Side-chain changes in a minibinder against a DUF177 domain-containing protein

Our target is a bacterial DUF177 domain-containing protein.

Target sequence: MLRRKKMRLELQKLNIEEGSSQSFAFEETSVGDLPGVTLLEPVTGQFVLSNLGIGYQFSGSFNVKVSQPCVRCLDSVMEDVEFDVNETYLLNGEEDPDQEGVFALESDVLDVSDVVRQNLLIEVTEFPLCKDDCRGLCPECGANLNSTVCPHQKLLEEK

Starting minibinder: NKFDLKLDELIEETKKILKNPPKELKQYKEIRENLKEKMIGIASEIIKTSPEEEKKKRIKKNAEKERPVIKKYLKLELKALRKAQ

Structure prediction before any mutation:
């Protein structure tokens, strides 16, 4: 079994005409480091790269199933994440630093896997719960209150 | 109500930061850690003081309320991250 290579595009070698676009498929089993997030399947999607003359426009849609630990009981929580990525890279990088989604083009190489990774980290659920009524862990002994009755719960209910 | 007030203050604090955002990645990371600590504190107080079934629903509702503001913050942090690279 071989690891798939990360998707990197040399923008000038693509030879996309000004005002024109090129479509790409994306399928990667890894997009790099994802602290606190485990991929359960490849990240898949498609994107269009457009030559604006003054830079490039990246526009894509991606899908992946991930798991994260429940913030209350630490059991694995699965999530289907669907997200869009819209980024603009300007050749002469006088972008407004307060304008989201617009960047200076720092090199001729676009690391698509890293773009997808960074946007996935923004899109995942910040406080995943295994279920809406997760009871969490007892702070005194660490018992999973979803499956266990613990004498310390009465102390948790006192103010 | 006490928790609604604390969440509203956190959201307003984040909106103020978004109006005059930091320029450097280190500042973004420091502010994000402070915001995270405050969010965890609000959730911890809900867990300690609320009836069991209401805690889960309230934590989820709070996360949904703050999510758009936090996403905008993270998108600006991404700009600083790429500039530092």
């Amino acid at each position: 079994m071989l690891r798939r290579k990360k998707m990197r595009l040399e923008l000038q070698k693509l030879n996309i005409e000004e005002g024109s676009s090129q479509s790409f498929a994306f399928e990667e089993t890894s997009v790099g480091d994802l602290p606190g997030v485990t991929l359960l399947e490849p990240v898949t999607g498609q994107f269009v790269l457009s030559n604006l003359g003054i830079g490039y426009q990246f526009s894509g849609s991606f899908n992946v199933k991930v798991s994260q630990p429940c913030v209350r009981c630490l059991d694995s929580v699965m999530e289907d994440v669907e997200f869009d990525v819209n980024e603009t890279y300007l050749l002469n990088g006088e972008e407004d630093p307060d304008q989201e989604g617009v960047f200076a083009l720092e090199s001729d190489v676009l690391d698509v896997s890293d773009v997808v990774r960074q946007n996935l980290l923004i899109e995942v659920t910040e406080f995943p719960l295994c279920k809406d009524d997760c009871r969490g862990l007892c702070p005194e002994c660490g018992a999973n209150l979803n499956s266990t009755v613990c004498p310390h719960q009465k102390l948790l209910e006192e103010k | 109500n006490k928790f609604d007030l604390k969440l509203d203050e956190l959201i307003e604090e984040t909106k103020k930061i978004l109006k005059n955002p930091p320029k450097e990645l280190k500042q973004y990371k420091e502010i994000r850690e402070n915001l995270k600590e405050k969010m965890i504190g609000i959730a911890s107080e809900i867990i300690k003081t609320s009836p069991e079934e209401e805690k889960k629903k309230r934590i989820k509702k709070n996360a949904e309320k703050e999510r758009p503001v936090i996403k905008k913050y993270l998108k600006l942090e991404l700009k600083a991250l790429r500039k530092a690279q």

Every structure and every effect on binding described here comes from a computational prediction, and none has been measured.

We begin with K56S, in the binder's third helix, and predicted affinity rises sharply. The lysine rests against the target's D132, and so does the serine that replaces it, so the contacts alone don't explain the gain. One plausible reading is that a short side chain fits beside this target loop more easily than a long, flexible one. This variant becomes the reference, the design we build on and compare against until another overtakes it.

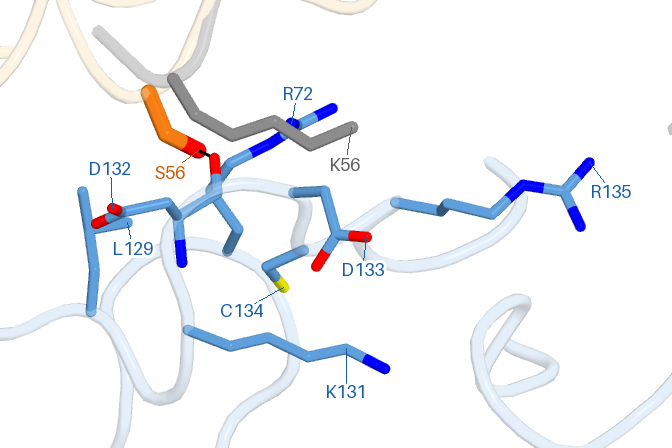
K56S beside the target's R72, L129, D132 and C134, with the old side chain in gray, the new one in orange and target residues in blue. Throughout, dashed lines are the polar contacts of just the one model drawn; the text follows the consensus of the predictions, so the two can differ.

Farther along the third helix comes R82N, which the calculation strongly disfavors. In the reference, the arginine forms a salt bridge with the target's E87, lies against its F103 and hydrogen bonds to its Q118. With asparagine, the binder can no longer be placed reliably on the target. Asparagine can hydrogen bond too, but it is short and neutral, and probably cannot do the same jobs. We keep R82.

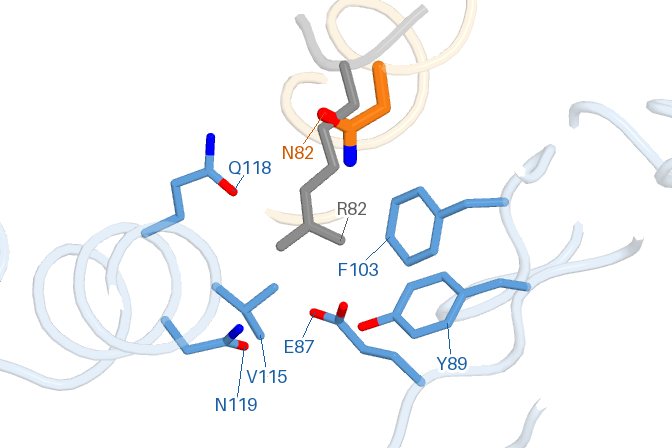
R82N, laid onto the earlier design's pose, near the target's E87, F103 and Q118.

The next variant combines E52L, R67G and K75R, all in the third helix, and comes out far behind in the prediction. Beforehand, binder E52 only grazes the target, R67 hydrogen bonds to the backbone of the target's V124, and K75 pairs with the target's E100 while leaning on its I122. Afterward there is no dependable binding arrangement to inspect. Glycine is a reasonable suspect, since it removes the side chain and tends to loosen helices, but we cannot separate the three changes. None is retained.

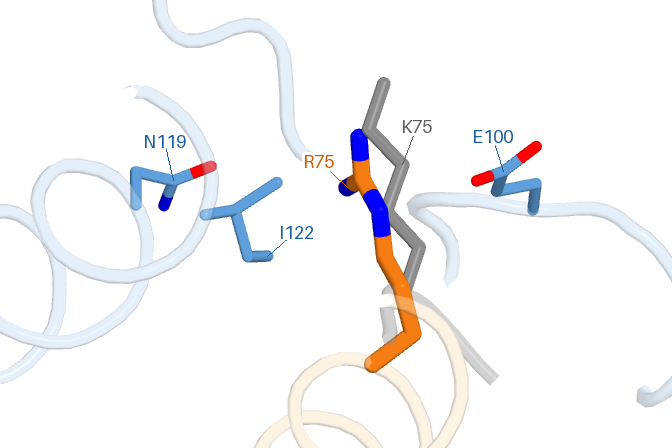
K75R with the target's E100, N119 and I122.

Now take I47K in the second helix together with I70V and L76F in the third. Predicted affinity falls steeply. The original residues only brush the target, at its R72, E126 and P97 respectively, yet the variant's position on the target becomes uncertain. Such light contacts don't account for so large a loss. A lysine near the target's R72 might be repelled, or the binder's own packing might suffer, but these are guesses. The reference stands.

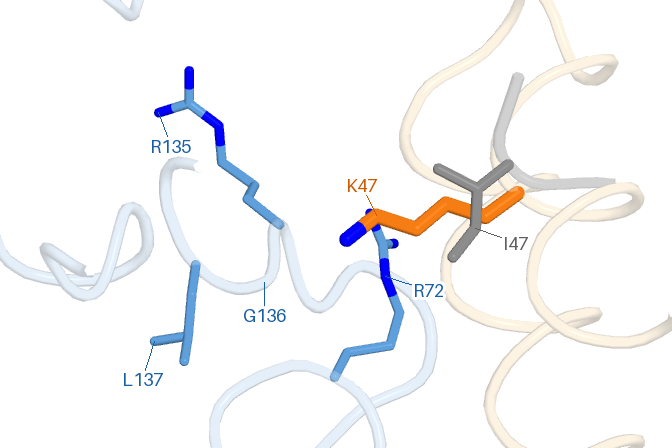
I47K, superimposed on the earlier design's pose, near the target's R72, R135 and L137.

Back at binder position 56, S56R underperforms in silico. The arginine keeps serine's contact with the target's D132 and even adds a salt bridge to it, so an attractive charge pair is evidently no guarantee of a predicted gain. Both lysine and arginine now trail serine, which suggests that small size matters more here than positive charge. Serine stays.

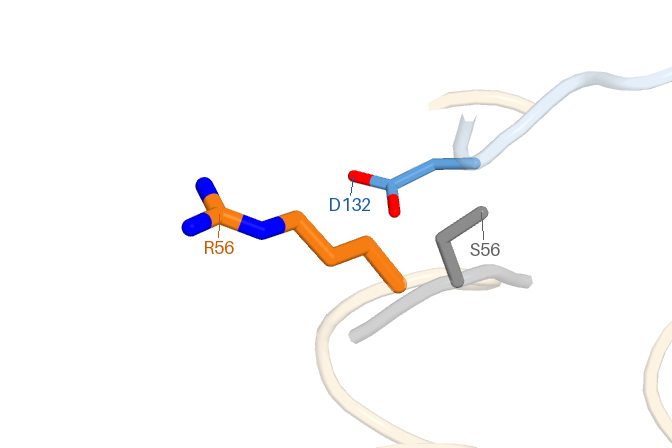
S56R and the target's D132, with the old binder laid onto the new pose.

K71L, midway along the third helix, is expected to reduce affinity greatly. The lysine lies against the target's I122 and forms a salt bridge with its E123. Leucine offers a nonpolar surface but no charge, and the prediction finds no convincing way to seat this variant. The likely lesson is that hydrophobic contact alone is not enough here, and we keep K71.

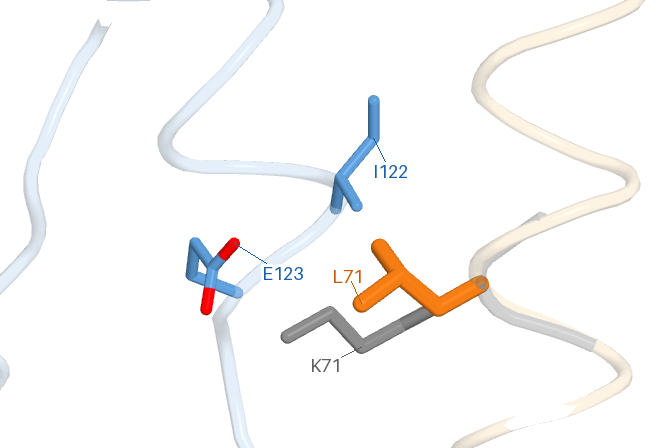
K71L, placed on the earlier design's pose, beside the target's I122 and E123.

Moving to the second helix, we have A43I, which comes out ahead in the prediction. Alanine makes no consistent contact with the target, whereas isoleucine reaches the target's F127. Elsewhere, binder E52 settles against the target's R135. A larger, branched hydrocarbon is a natural partner for an aromatic ring, and it probably fills space that alanine leaves empty. The reference now carries both K56S and A43I.

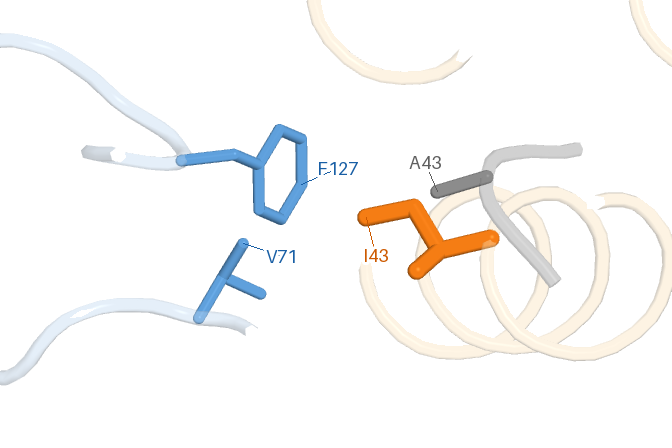
A43I with the target's V71 and F127.

Next, M39Y in the second helix joins L78R and R82L in the third, and the variant underperforms badly in silico. Binder M39 sits against the target's E126 and F127, while the tyrosine only skims F127. The new R78 keeps leucine's contact with the target's Q118, adds its V115 and takes over the salt bridge to its E87. L82 touches the target's F103 and L105 but cannot make arginine's polar bonds.

Other contacts shift as well. Binder I40, S56 and I59 gain interactions with the target's F127, D132 and V71 respectively, while binder E52 leaves the target's R135 and binder K79 loses its hydrogen bond to the target backbone at D96. Supplying the salt bridge from another position evidently does not rescue this combination, although no single change can be blamed. We carry none of them forward.

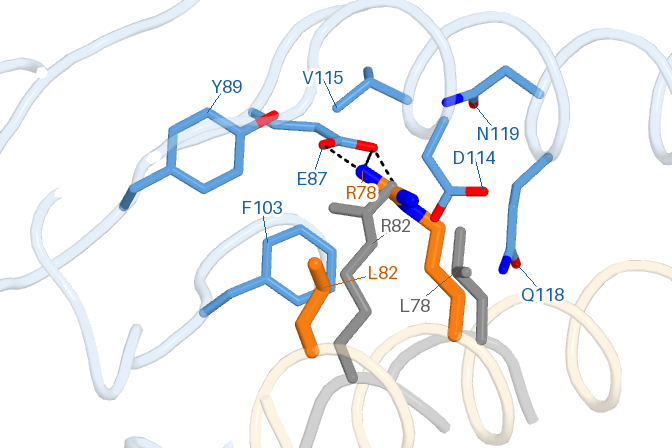
L78R and R82L among the target's E87, F103, V115 and Q118.

With I59E, L76Q and K79L, all in the third helix, predicted affinity drops a long way. In the reference, I59 nestles against the target's R72 and L129, and L76 has no lasting contact. Binder K79 hydrogen bonds to the target backbone at D96, Q99 and V102, and touches its P97 and F103. The variant yields no trustworthy complex. Leucine cannot donate those side-chain hydrogen bonds, and glutamate puts a charge at a packing site, so either could contribute. The reference is unchanged.

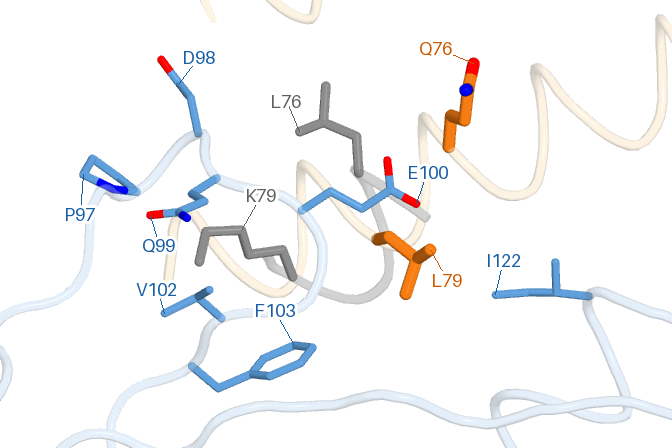
K79L and L76Q, overlaid on the earlier design's pose, near the target's P97, Q99, V102 and F103.

R82K exchanges one positive side chain for another and is heavily disfavored by the calculation. Lysine preserves the salt bridge with the target's E87 and the contact with its F103. The hydrogen bond to the target's Q118 disappears, however, as does the contact between binder E52 and the target's R135. Charge alone seems insufficient. Arginine's broad, flat guanidinium group can engage several partners at once, and that may be what this site needs, so R82 remains.

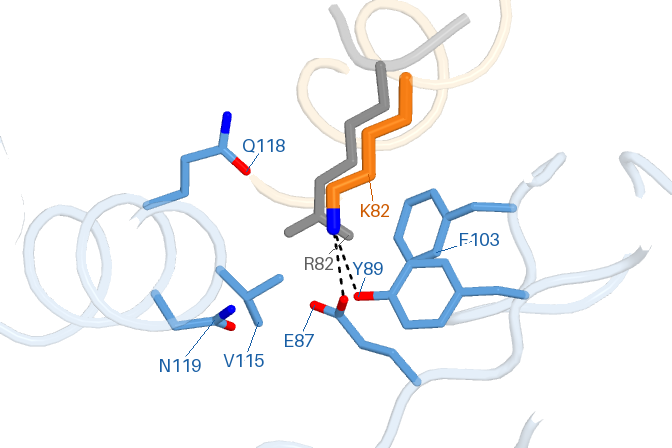
R82K with the target's E87, F103 and Q118.

For K71H, the prediction is a large fall in affinity. The lysine's contact with the target's I122 and its salt bridge to the target's E123 give way to a complex too uncertain to interpret. Histidine is shorter and mostly uncharged at neutral pH. Taken with the leucine result, this points to a need for both reach and positive charge, and we stay with lysine.

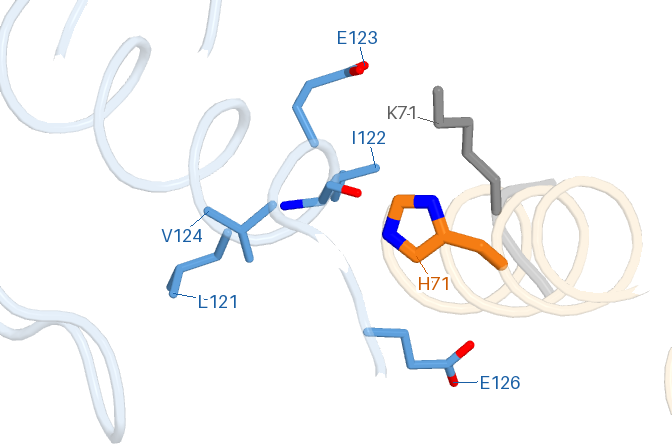
K71H, laid onto the earlier design's pose, near the target's I122, E123 and E126.

R82V, near the binder's C-terminus, lands well behind the reference in the prediction. Valine has no means of reproducing arginine's bonds to the target's E87 and Q118, and no reliable placement emerges. It is also a poorer helix former. Asparagine, lysine and valine have each been tried alone here, and their results suggest that length, charge and hydrogen bonding are needed together. Arginine keeps its place.

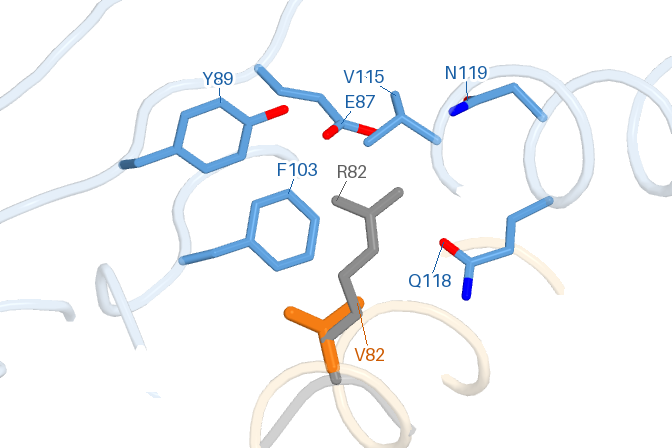
R82V, superimposed on the earlier design's pose, with the target's E87, F103 and Q118.

Another third-helix variant brings together S56A, L81F and R82S, and it is expected to reduce affinity severely. In the current reference, S56 hydrogen bonds to the target's R72 and to the backbone of its C134, which takes a hydroxyl group that alanine lacks. Binder L81 makes only glancing contact with the target's Q118, while R82 holds the target's E87, F103 and Q118. The variant cannot be positioned with any certainty. Losing the arginine could be enough to explain that, so we learn little about the other two changes, and all three are set aside.

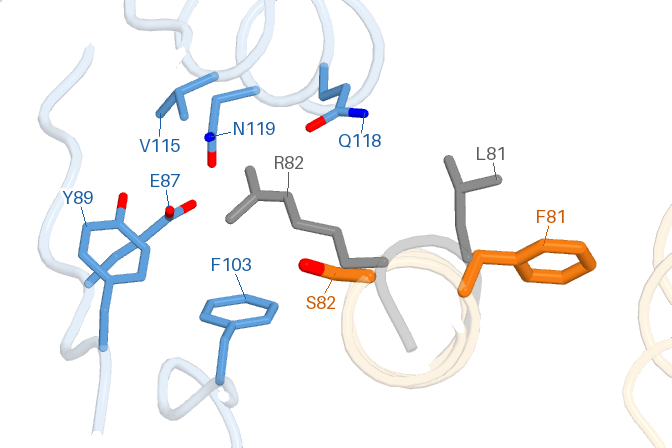
R82S and L81F, placed on the earlier design's pose, near the target's E87, F103 and Q118.

Now consider Q27E and I40K in the second helix, with E66W in the third. This variant outperforms the reference in silico. Binder position 27 has no steady contact before or after, and position 40 goes from none to a faint touch on the target's F127. At position 66, a glutamate close to the target's negatively charged E126 becomes a tryptophan that hydrogen bonds to it. Binder A63 also gains contact with the target's F127, while binder M39 loses contact with its E126.

Trading repulsion for a hydrogen bond is the most appealing explanation, but E66W is never tested alone. All three changes pass into the new reference.

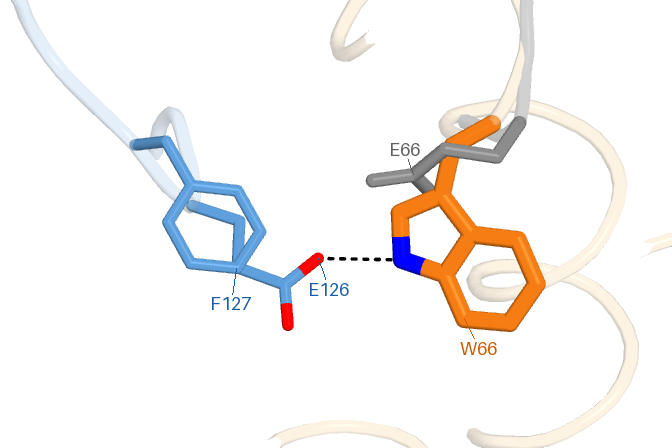
E66W beside the target's E126 and F127.

E52S, at the start of the third helix, leaves predicted affinity essentially level. In this reference the glutamate forms a salt bridge with the target's R72, and serine makes no sustained contact at all. The bridge may be worth little, as is common when charged groups are almost as well satisfied by water. With no advantage for serine, we keep E52.

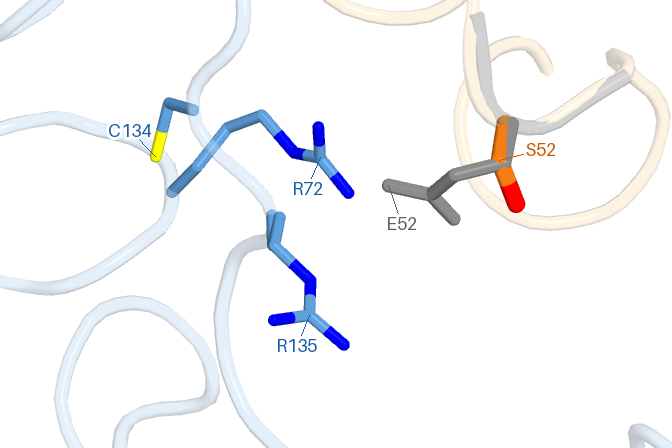
E52S near the target's R72, C134 and R135.

The combination of A63L, L74V and K75M, in the third helix, is strongly disfavored by the calculation. Binder position 63 still touches the target's F127, and position 74 still touches its I122. Methionine at 75 also lies against I122, giving up lysine's contact and salt bridge with the target's E100.

In the second helix, binder K36 gains a salt bridge to the target's E126, and K40 and I43 pack against its F127 and V71 respectively. In the third, binder S56 parts from the target's L129, while W66 and R67 lose their hydrogen bonds to its E126 and its I122 backbone. The binder may be shifting into a poorer fit, though we cannot say which change is responsible. The reference holds.

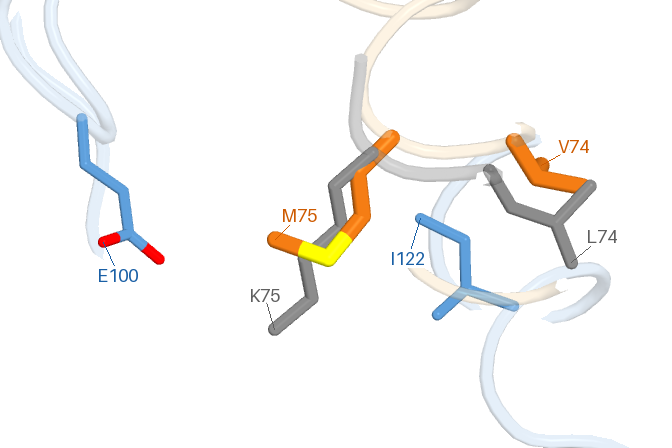
K75M and L74V with the target's E100 and I122.

The best design in the series therefore carries Q27E, I40K, A43I, K56S and E66W. It comes out far ahead of the start in the prediction, and its interface is modelled with confidence.

Its sequence is: NKFDLKLDELIEETKKILKNPPKELKEYKEIRENLKEKMKGIISEIIKTSPEEEKSKRIKKNAEKWRPVIKKYLKLELKALRKAQ

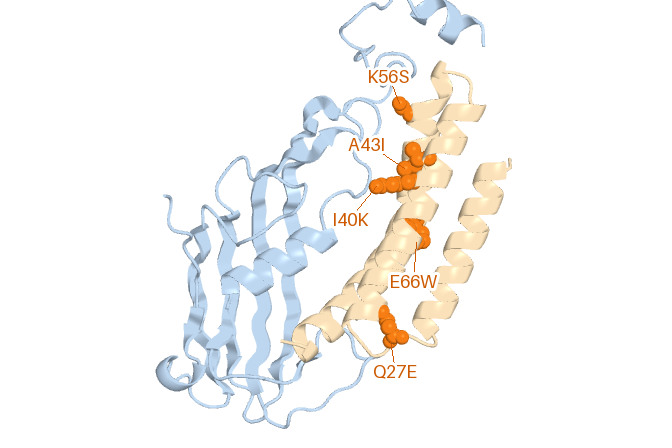
The whole final complex, with the target in pale blue, the binder in pale orange and the side chains that differ from the start as orange spheres.

So what does this target want from a binder? The predictions favor an interface carried mainly by the third helix, with long, positive side chains facing the target's acidic groups and backbone. The clearest cases are arginine at binder position 82, meeting the target's E87, F103 and Q118, and lysine at 71, meeting its I122 and E123. Binder R67 and K79 bond to the target backbone, and K75 pairs with the target's E100. These also look worth keeping, although they are changed only in combinations.

Among the nonpolar contacts, the predictions favor isoleucine over alanine at binder position 43, where it joins M39 and A63 around the target's F127. The best design also keeps binder I59 against the target's R72 and L129, and L74 and L78 against its I122. At binder position 56 the preference is for a small, polar serine. Opposite the target's E126, a neutral hydrogen bond donor at 66 appears preferable to an acid, with the caveat that it arrives alongside other changes.

What the predictions discourage is replacing R82, even with lysine, removing the charge at 71, or putting a long, basic side chain at 56. They also caution against judging a design by its salt bridges, since the one at binder position 52 can go with little computed effect, and the one added at 56 comes with lower predicted affinity.